# Designing a minibinder against ArsC1

Our target is the arsenate-mycothiol transferase ArsC1.

Target sequence: MKILFLCTGNSCRSILSEVLFNNRAPAGWKAFSAGSKPSGIVHPFTLKTLENLGLSTEGLFSKHIDDCEQYQPDVVITVCDQAAQEACPLYLGAAIKAHWGLSDPSHLNLPEIEKLQEFQKTIDHINRRLDVLFSLDVKQLPRAELIAEINKISNIG

Starting binder sequence: MNVSLEEIREYFDELVEIMKKREPVSEELIEEFKRYAEEVPDEEKRFLFEFLLMVVKYYREYLERGEKDLSEPIEGMIELFEKELERVEANQ

Structure prediction before any mutation:
Amino acid sequence: MKILFLCTGNSCRSILSEVLFNNRAPAGWKAFSAGSKPSGIVHPFTLKTLENLGLSTEGLFSKHIDDCEQYQPDVVITVCDQAAQEACPLYLGAAIKAHWGLSDPSHLNLPEIEKLQEFQKTIDHINRRLDVLFSLDVKQLPRAELIAEINKISNIG
Amino acid sequence: MNVSLEEIREYFDELVEIMKKREPVSEELIEEFKRYAEEVPDEEKRFLFEFLLMVVKYYREYLERGEKDLSEPIEGMIELFEKELERVEANQ
């Protein structure tokens, strides 16, 4: 199963979602991330937080959703409210759509220590949702039930 | 080891000029950033130098990929650092 995480800038929340997913994903599962208005940089606190967790930051970059057709995702998950309201490219028409909103820790006007604590809260939130996603028996679920289960995960706070 | 926020802004301006010219960042400048990131007593100023090192790391990765248009990544790096520097300046 291939998942595309979307946020407007593709510098923080969608990058965190991609990396945390791929660190825990079952064999044959893969996540990617993109943005509708990519910032051109992965946020330095995103990188610092991932490195503090011992996760690779190699090859991470901010990219446009229109350049991601090669990924052929089965599921598209928006992680910011603005991205959820934007039109989806045509190549994603058949993909399951879900919205797993996340607070944006990168825009907080906080000292480093407090900002890193907010990044950790976002990571914990992503991981709680991933715990449920990876518990689903996707081979046994009909598509309509899979769609419903993926969308219910958004209620995990 | 002491450094003023004005001096940190001068280091950033130097890095911006290097990036706009698509030039490699000298090892001398990188080592200077590392020394400040390790030795400056002020935690916020140490963070600003860690931020500059991350900008250098990301810029080098873009250069290694052979990207012809670095305008958006460079503008993004500038905006993110400016925001953090302004936050630290407001708290001084």

Every structure and every effect on binding that we discuss is a computed prediction, not a measurement.

## 1. G76->V and R87->E

Introducing G76->V and R87->E into the binder's helix 4 lowers its predicted affinity. Originally, G76 grazes the target's S39, while R87 rests against the target's N109 and hydrogen-bonds to its L110 backbone. This candidate cannot be placed reliably on the target, and we cannot separate the substitutions. The start remains our working design, which changes only when a candidate beats it.

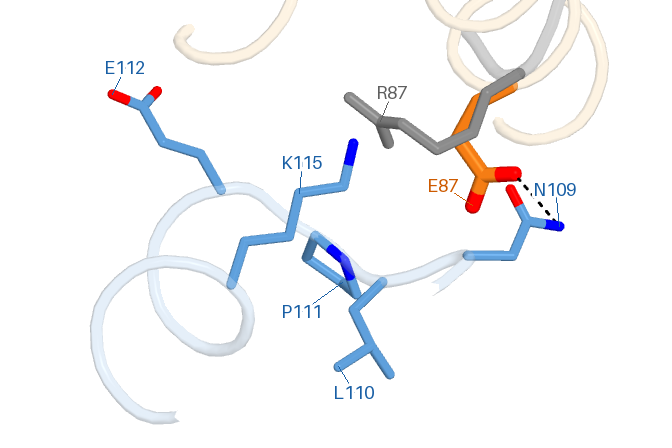
R87->E beside target N109, L110, P111, E112 and K115, with the old side chain gray, the new one orange and the target's residues blue. In every panel, a dashed line is a polar contact in that particular model; some don't hold up in repeat predictions, and the text doesn't count them.

## 2. E43->F, K57->N and Y62->H

For E43->F, K57->N and Y62->H in helix 3, the prediction is weakened binding. We remove a like charge near the target's E112 and alter a marginal contact with its T57, but also replace the tyrosine that hydrogen-bonds to its G40 backbone. That loss may matter, though no dependable complex emerges to tell us.

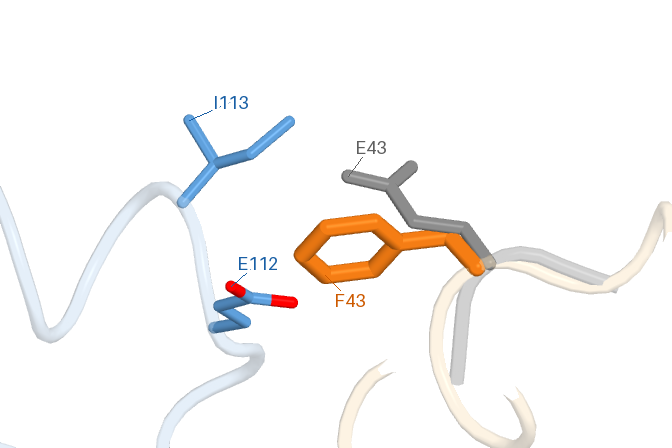
E43->F laid onto the earlier pose, near target E112 and I113.

## 3. M77->W

Relative to the working design, M77->W makes the predicted interaction weaker. This helix 4 methionine leans on the target's I41. Tryptophan leaves the binding arrangement uncertain; perhaps its rigid rings cannot fit where a flexible chain does.

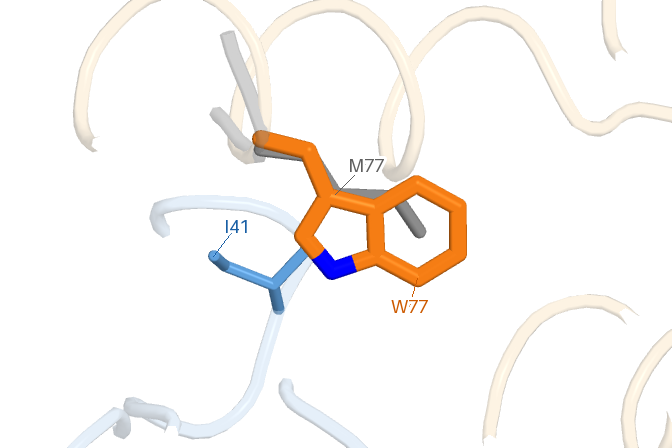
M77->W beside target I41.

## 4. L80->A and K83->E

Introducing L80->A and K83->E into helix 4 lowers the computed affinity. L80 covers the target's I41 and H43, whereas K83 only brushes its H107. We might suspect lost hydrophobic contact, but the substitutions come together and the new geometry is unresolved.

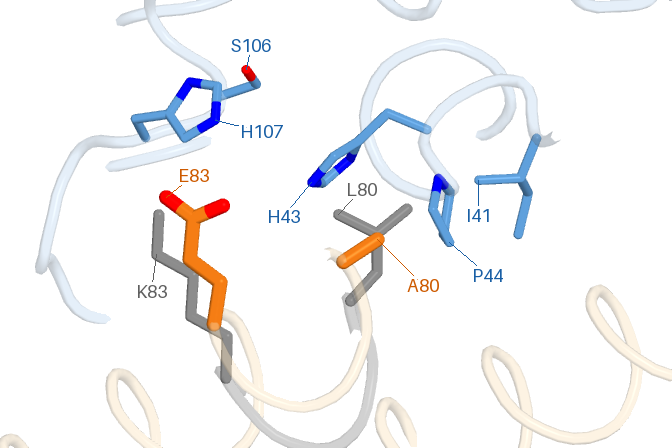
L80->A and K83->E near target I41, H43, P44 and H107.

## 5. Y58->Q

With Y58->Q, binding is predicted to weaken. The helix 3 tyrosine lies across the target's I41, V42 and F61. We get no trustworthy placement with glutamine, whose smaller, polar side chain probably covers that greasy patch poorly.

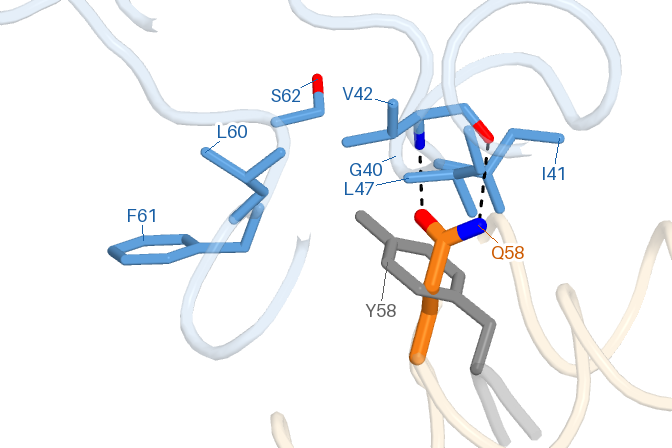
Y58->Q among target I41, V42, L60 and F61.

## 6. M54->H and R65->V

Compared with the working design, M54->H and R65->V in helix 3 make the modelled interaction weaker. M54 just reaches the target's P44, and R65 lies against its F61. Histidine may fit badly, or valine may be too short; without a settled complex, both remain guesses.

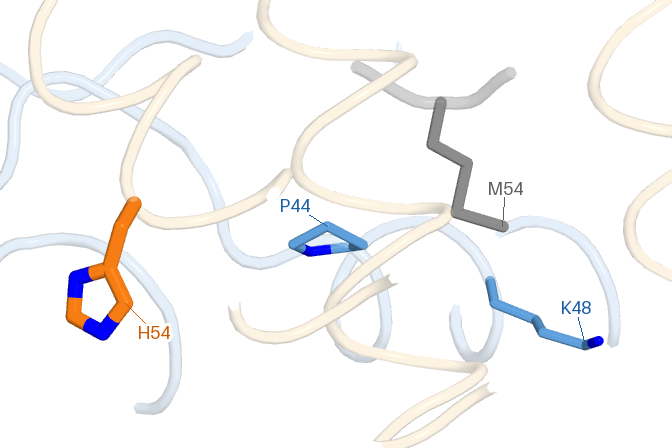
M54->H laid onto the earlier pose, near target P44 and K48.

## 7. F47->R

Introducing F47->R into helix 3 lowers the expected affinity. Phenylalanine meets the target's F45 and E112. You might imagine arginine pairing with that glutamate, but no convincing arrangement appears, which suggests that the aromatic contact is worth more.

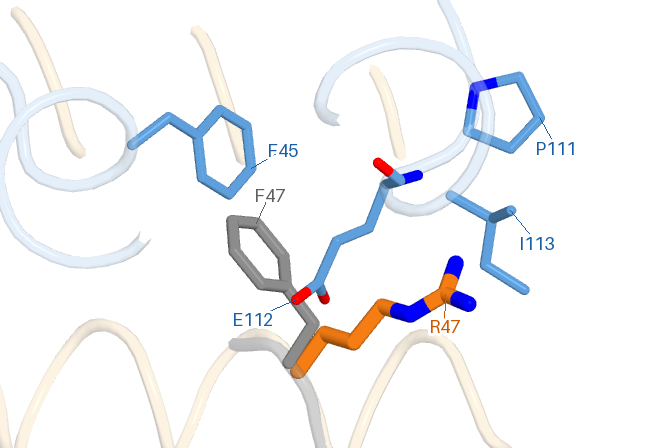
F47->R near target F45, P111, E112 and I113.

## 8. E10->R and E84->D

For E10->R with E84->D, the prediction is improved binding, and we carry both forward. Position 10, in helix 1, has no lasting target contact either way. In helix 4, the shorter acid trades a salt bridge with the target's K115 for a hydrogen bond to its H43. The binder's K83 now meets target H107, while its R87 loses the backbone bond to target L110. Position 84 looks the likelier cause, though this pair cannot establish that.

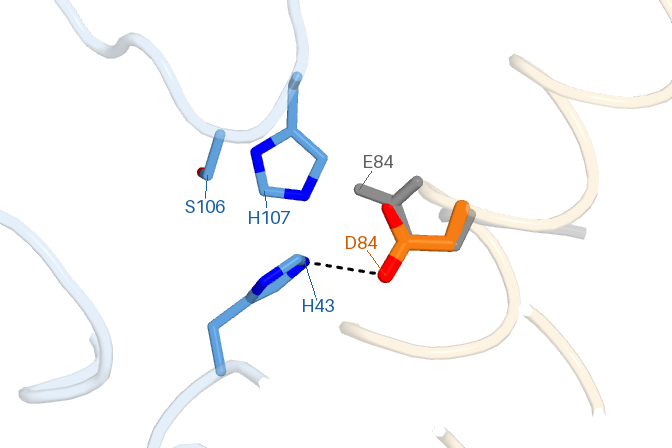
E84->D near target H43, S106 and H107, with the old binder laid onto the new pose.

## 9. M54->T

Relative to the working design, M54->T makes the predicted interaction much stronger, so we keep it. Methionine contacts the target's P44; threonine reaches its I41 as well. The binder's Y62 also regains its hydrogen bond to the target's G40 backbone. A compact, branched side chain may let helix 3 sit more snugly against this loop.

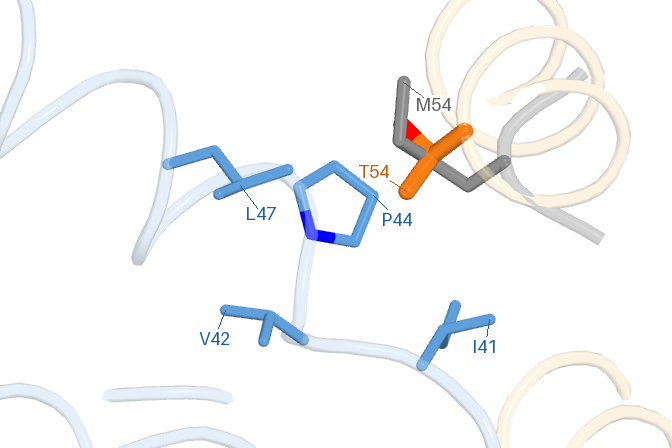
M54->T beside target I41, V42, P44 and L47.

## 10. D84->E

Introducing D84->E sharply lowers the predicted affinity. Glutamate restores the salt bridge with the target's K115 but gives up the hydrogen bond to its H43, and the binder's F47 and L80 lose touch with that histidine too. In this setting, engaging H43 appears to matter more than pairing charges.

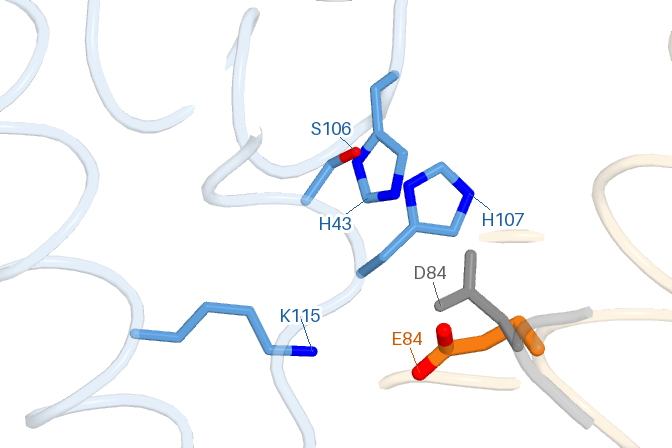
D84->E near target H43, S106, H107 and K115.

## 11. L80->Y

With L80->Y, computed binding weakens. Leucine touches the target's I41 and H43; tyrosine keeps H43 but exchanges I41 for the target's S11 and S39. Those small polar residues are probably poor compensation for a hydrophobic partner.

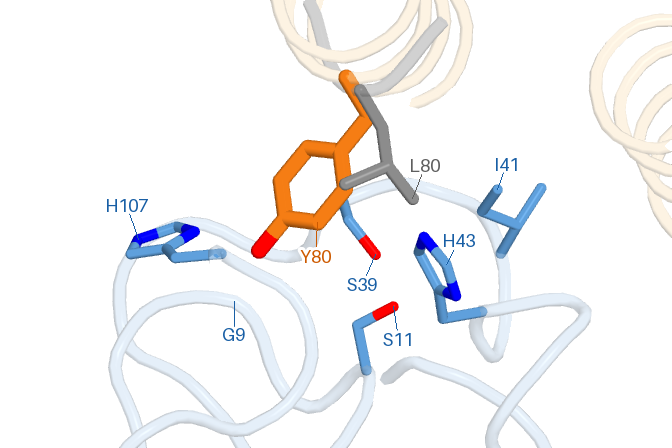
L80->Y among target S11, S39, I41 and H43.

## 12. E72->R

Compared with the working design, E72->R makes the modelled interaction stronger, and we adopt it. This helix 4 glutamate only skims the target's P38 and H64, while arginine settles against H64. Its long chain and flat tip may suit the histidine ring.

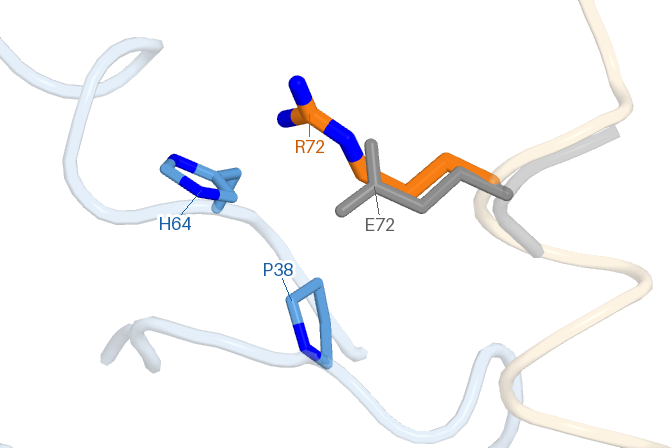
E72->R beside target P38 and H64.

## 13. L80->M

Introducing L80->M lowers the expected affinity. Leucine by now contacts the target's S39, I41 and H43, and methionine retains only I41 and H43. Both side chains are hydrophobic, so the difference plausibly lies in shape.

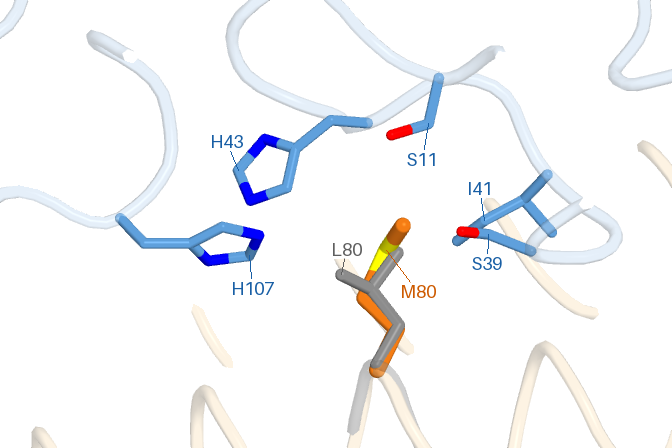
L80->M among target S39, I41 and H43.

## 14. E61->M

For E61->M, predicted binding is essentially unchanged. The helix 3 glutamate hardly reaches the target's L60, whereas methionine rests on its F61. The contacts don't explain why this sensible pairing brings no gain, and the working design keeps E61.

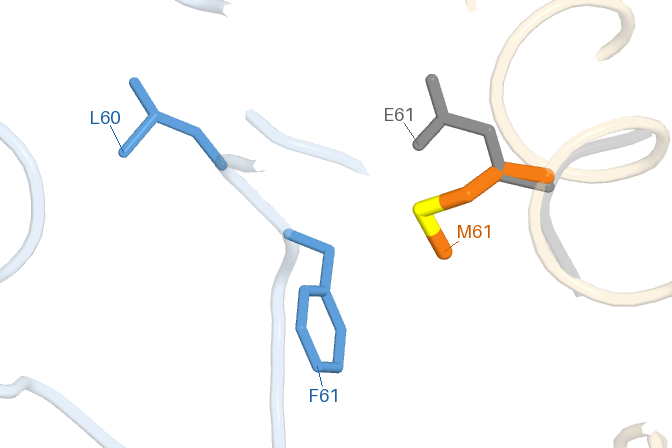
E61->M beside target L60 and F61.

## 15. M77->R

Relative to the working design, M77->R makes the computed interaction much weaker. Methionine sits against the target's G40 and I41, with a hydrogen bond between its backbone and that of target S39. Arginine yields no reliable complex. As with tryptophan, the space may be too tight, and burying a charge would add to the cost.

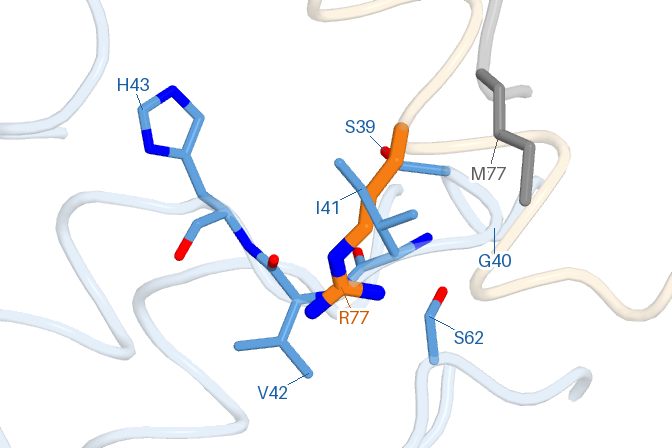
M77->R laid onto the earlier pose, near target S39, G40 and I41.

## 16. P73->H and G76->T

Introducing P73->H and G76->T into helix 4 greatly lowers the predicted affinity and leaves the binder's placement unclear. P73 lightly meets the target's S39 and G40, and G76 its P38 and S39. Light contact need not mean spare room: either larger residue could crowd this loop.

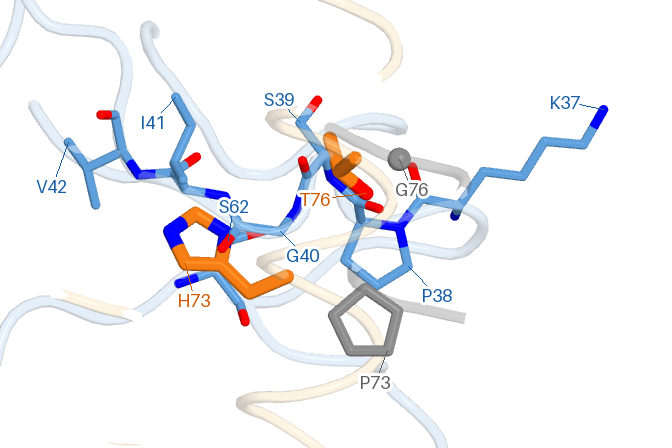
P73->H and G76->T laid onto the earlier pose, near target P38, S39 and G40.

## 17. E61->M, L80->M and D84->E

For E61->M, L80->M and D84->E together, the prediction is improved binding, and we keep all three. As before, M61 reaches the target's F61, and M80 holds its I41 and H43 without S39. But E84 now preserves the hydrogen bond to target H43, lies against H43 and F45, and also forms the salt bridge with target K115.

Elsewhere, the binder's E44 takes over from E43 in bonding to the target's E112 backbone, despite their like charges. Its F47 leaves target H43, and its M77 loses the backbone bond to target S39.

Recall that, singly, these substitutions are predicted to be neutral, harmful and very harmful, the last before R72 is present. Their effects seem to depend on context; perhaps flexible M80 lets glutamate reach both partners.

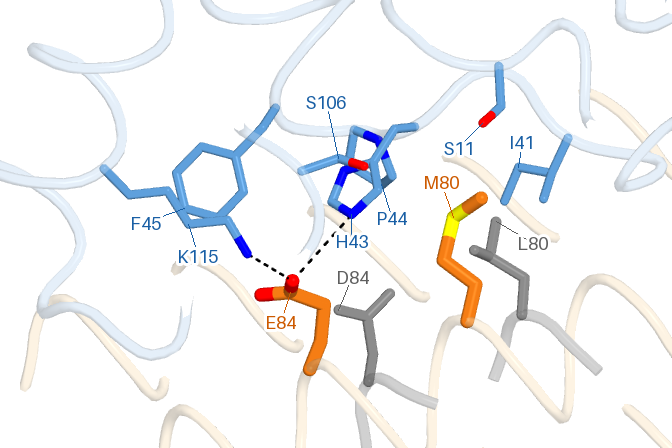
L80->M and D84->E among target I41, H43, F45 and K115.

## 18. F47->L and R65->A

Compared with the working design, F47->L and R65->A make the modelled interaction much weaker. Leucine keeps the target's F45 but trades its P44 for E112, and alanine loses target F61. The bond to the target's E112 backbone shifts back from binder E44 to E43, binder Y62 bonds to the target's S62 backbone, and binder R72 regains target H64. These gains apparently cannot offset the lost contacts, though we cannot say which substitution costs more.

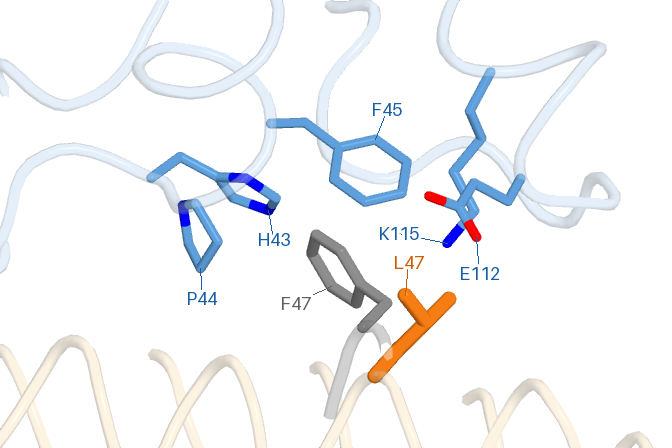
F47->L near target H43, P44, F45 and E112.

## What this target wants from a binder

Our best design is candidate 17, predicted to bind far better than the start, with a confidently modelled interface. It carries E10->R, M54->T, E61->M, E72->R and L80->M, with position 84 back at glutamate.

Final binder sequence: MNVSLEEIRRYFDELVEIMKKREPVSEELIEEFKRYAEEVPDEEKRFLFEFLLTVVKYYRMYLERGEKDLSRPIEGMIEMFEKELERVEANQ

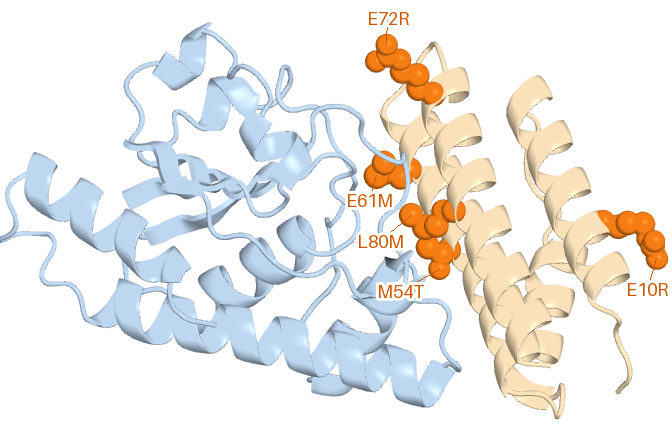
The final complex, with the target pale blue, the binder pale orange and side chains that differ from the start as orange spheres.

The predictions favor a closely fitted, largely hydrophobic face on helices 3 and 4, covering the target's I41, P44, F45 and F61. On the binder, that means aromatics at 47 and 58, compact threonine at 54 and methionine at 77. Positions 80 and 84 are best chosen together, keeping an acid bonded to the target's H43: leucine with aspartate, or methionine with glutamate alongside M61. Arginine is favored at 72, although its contact does not persist in the final model.

Around this core, the binder's E50 pairs with target K48 and its F51 covers target I41 and P44, while its Y62, R65 and R87 hold the target's G40, F61 and L110, respectively. None of these is tested alone.

The predictions argue against bulky or charged replacements at 77, polar ones at 47 or 58, tyrosine at 80, and enlarging 73 and 76 together. They also suggest that a substitution that loses alone can be worth revisiting once its neighbours change.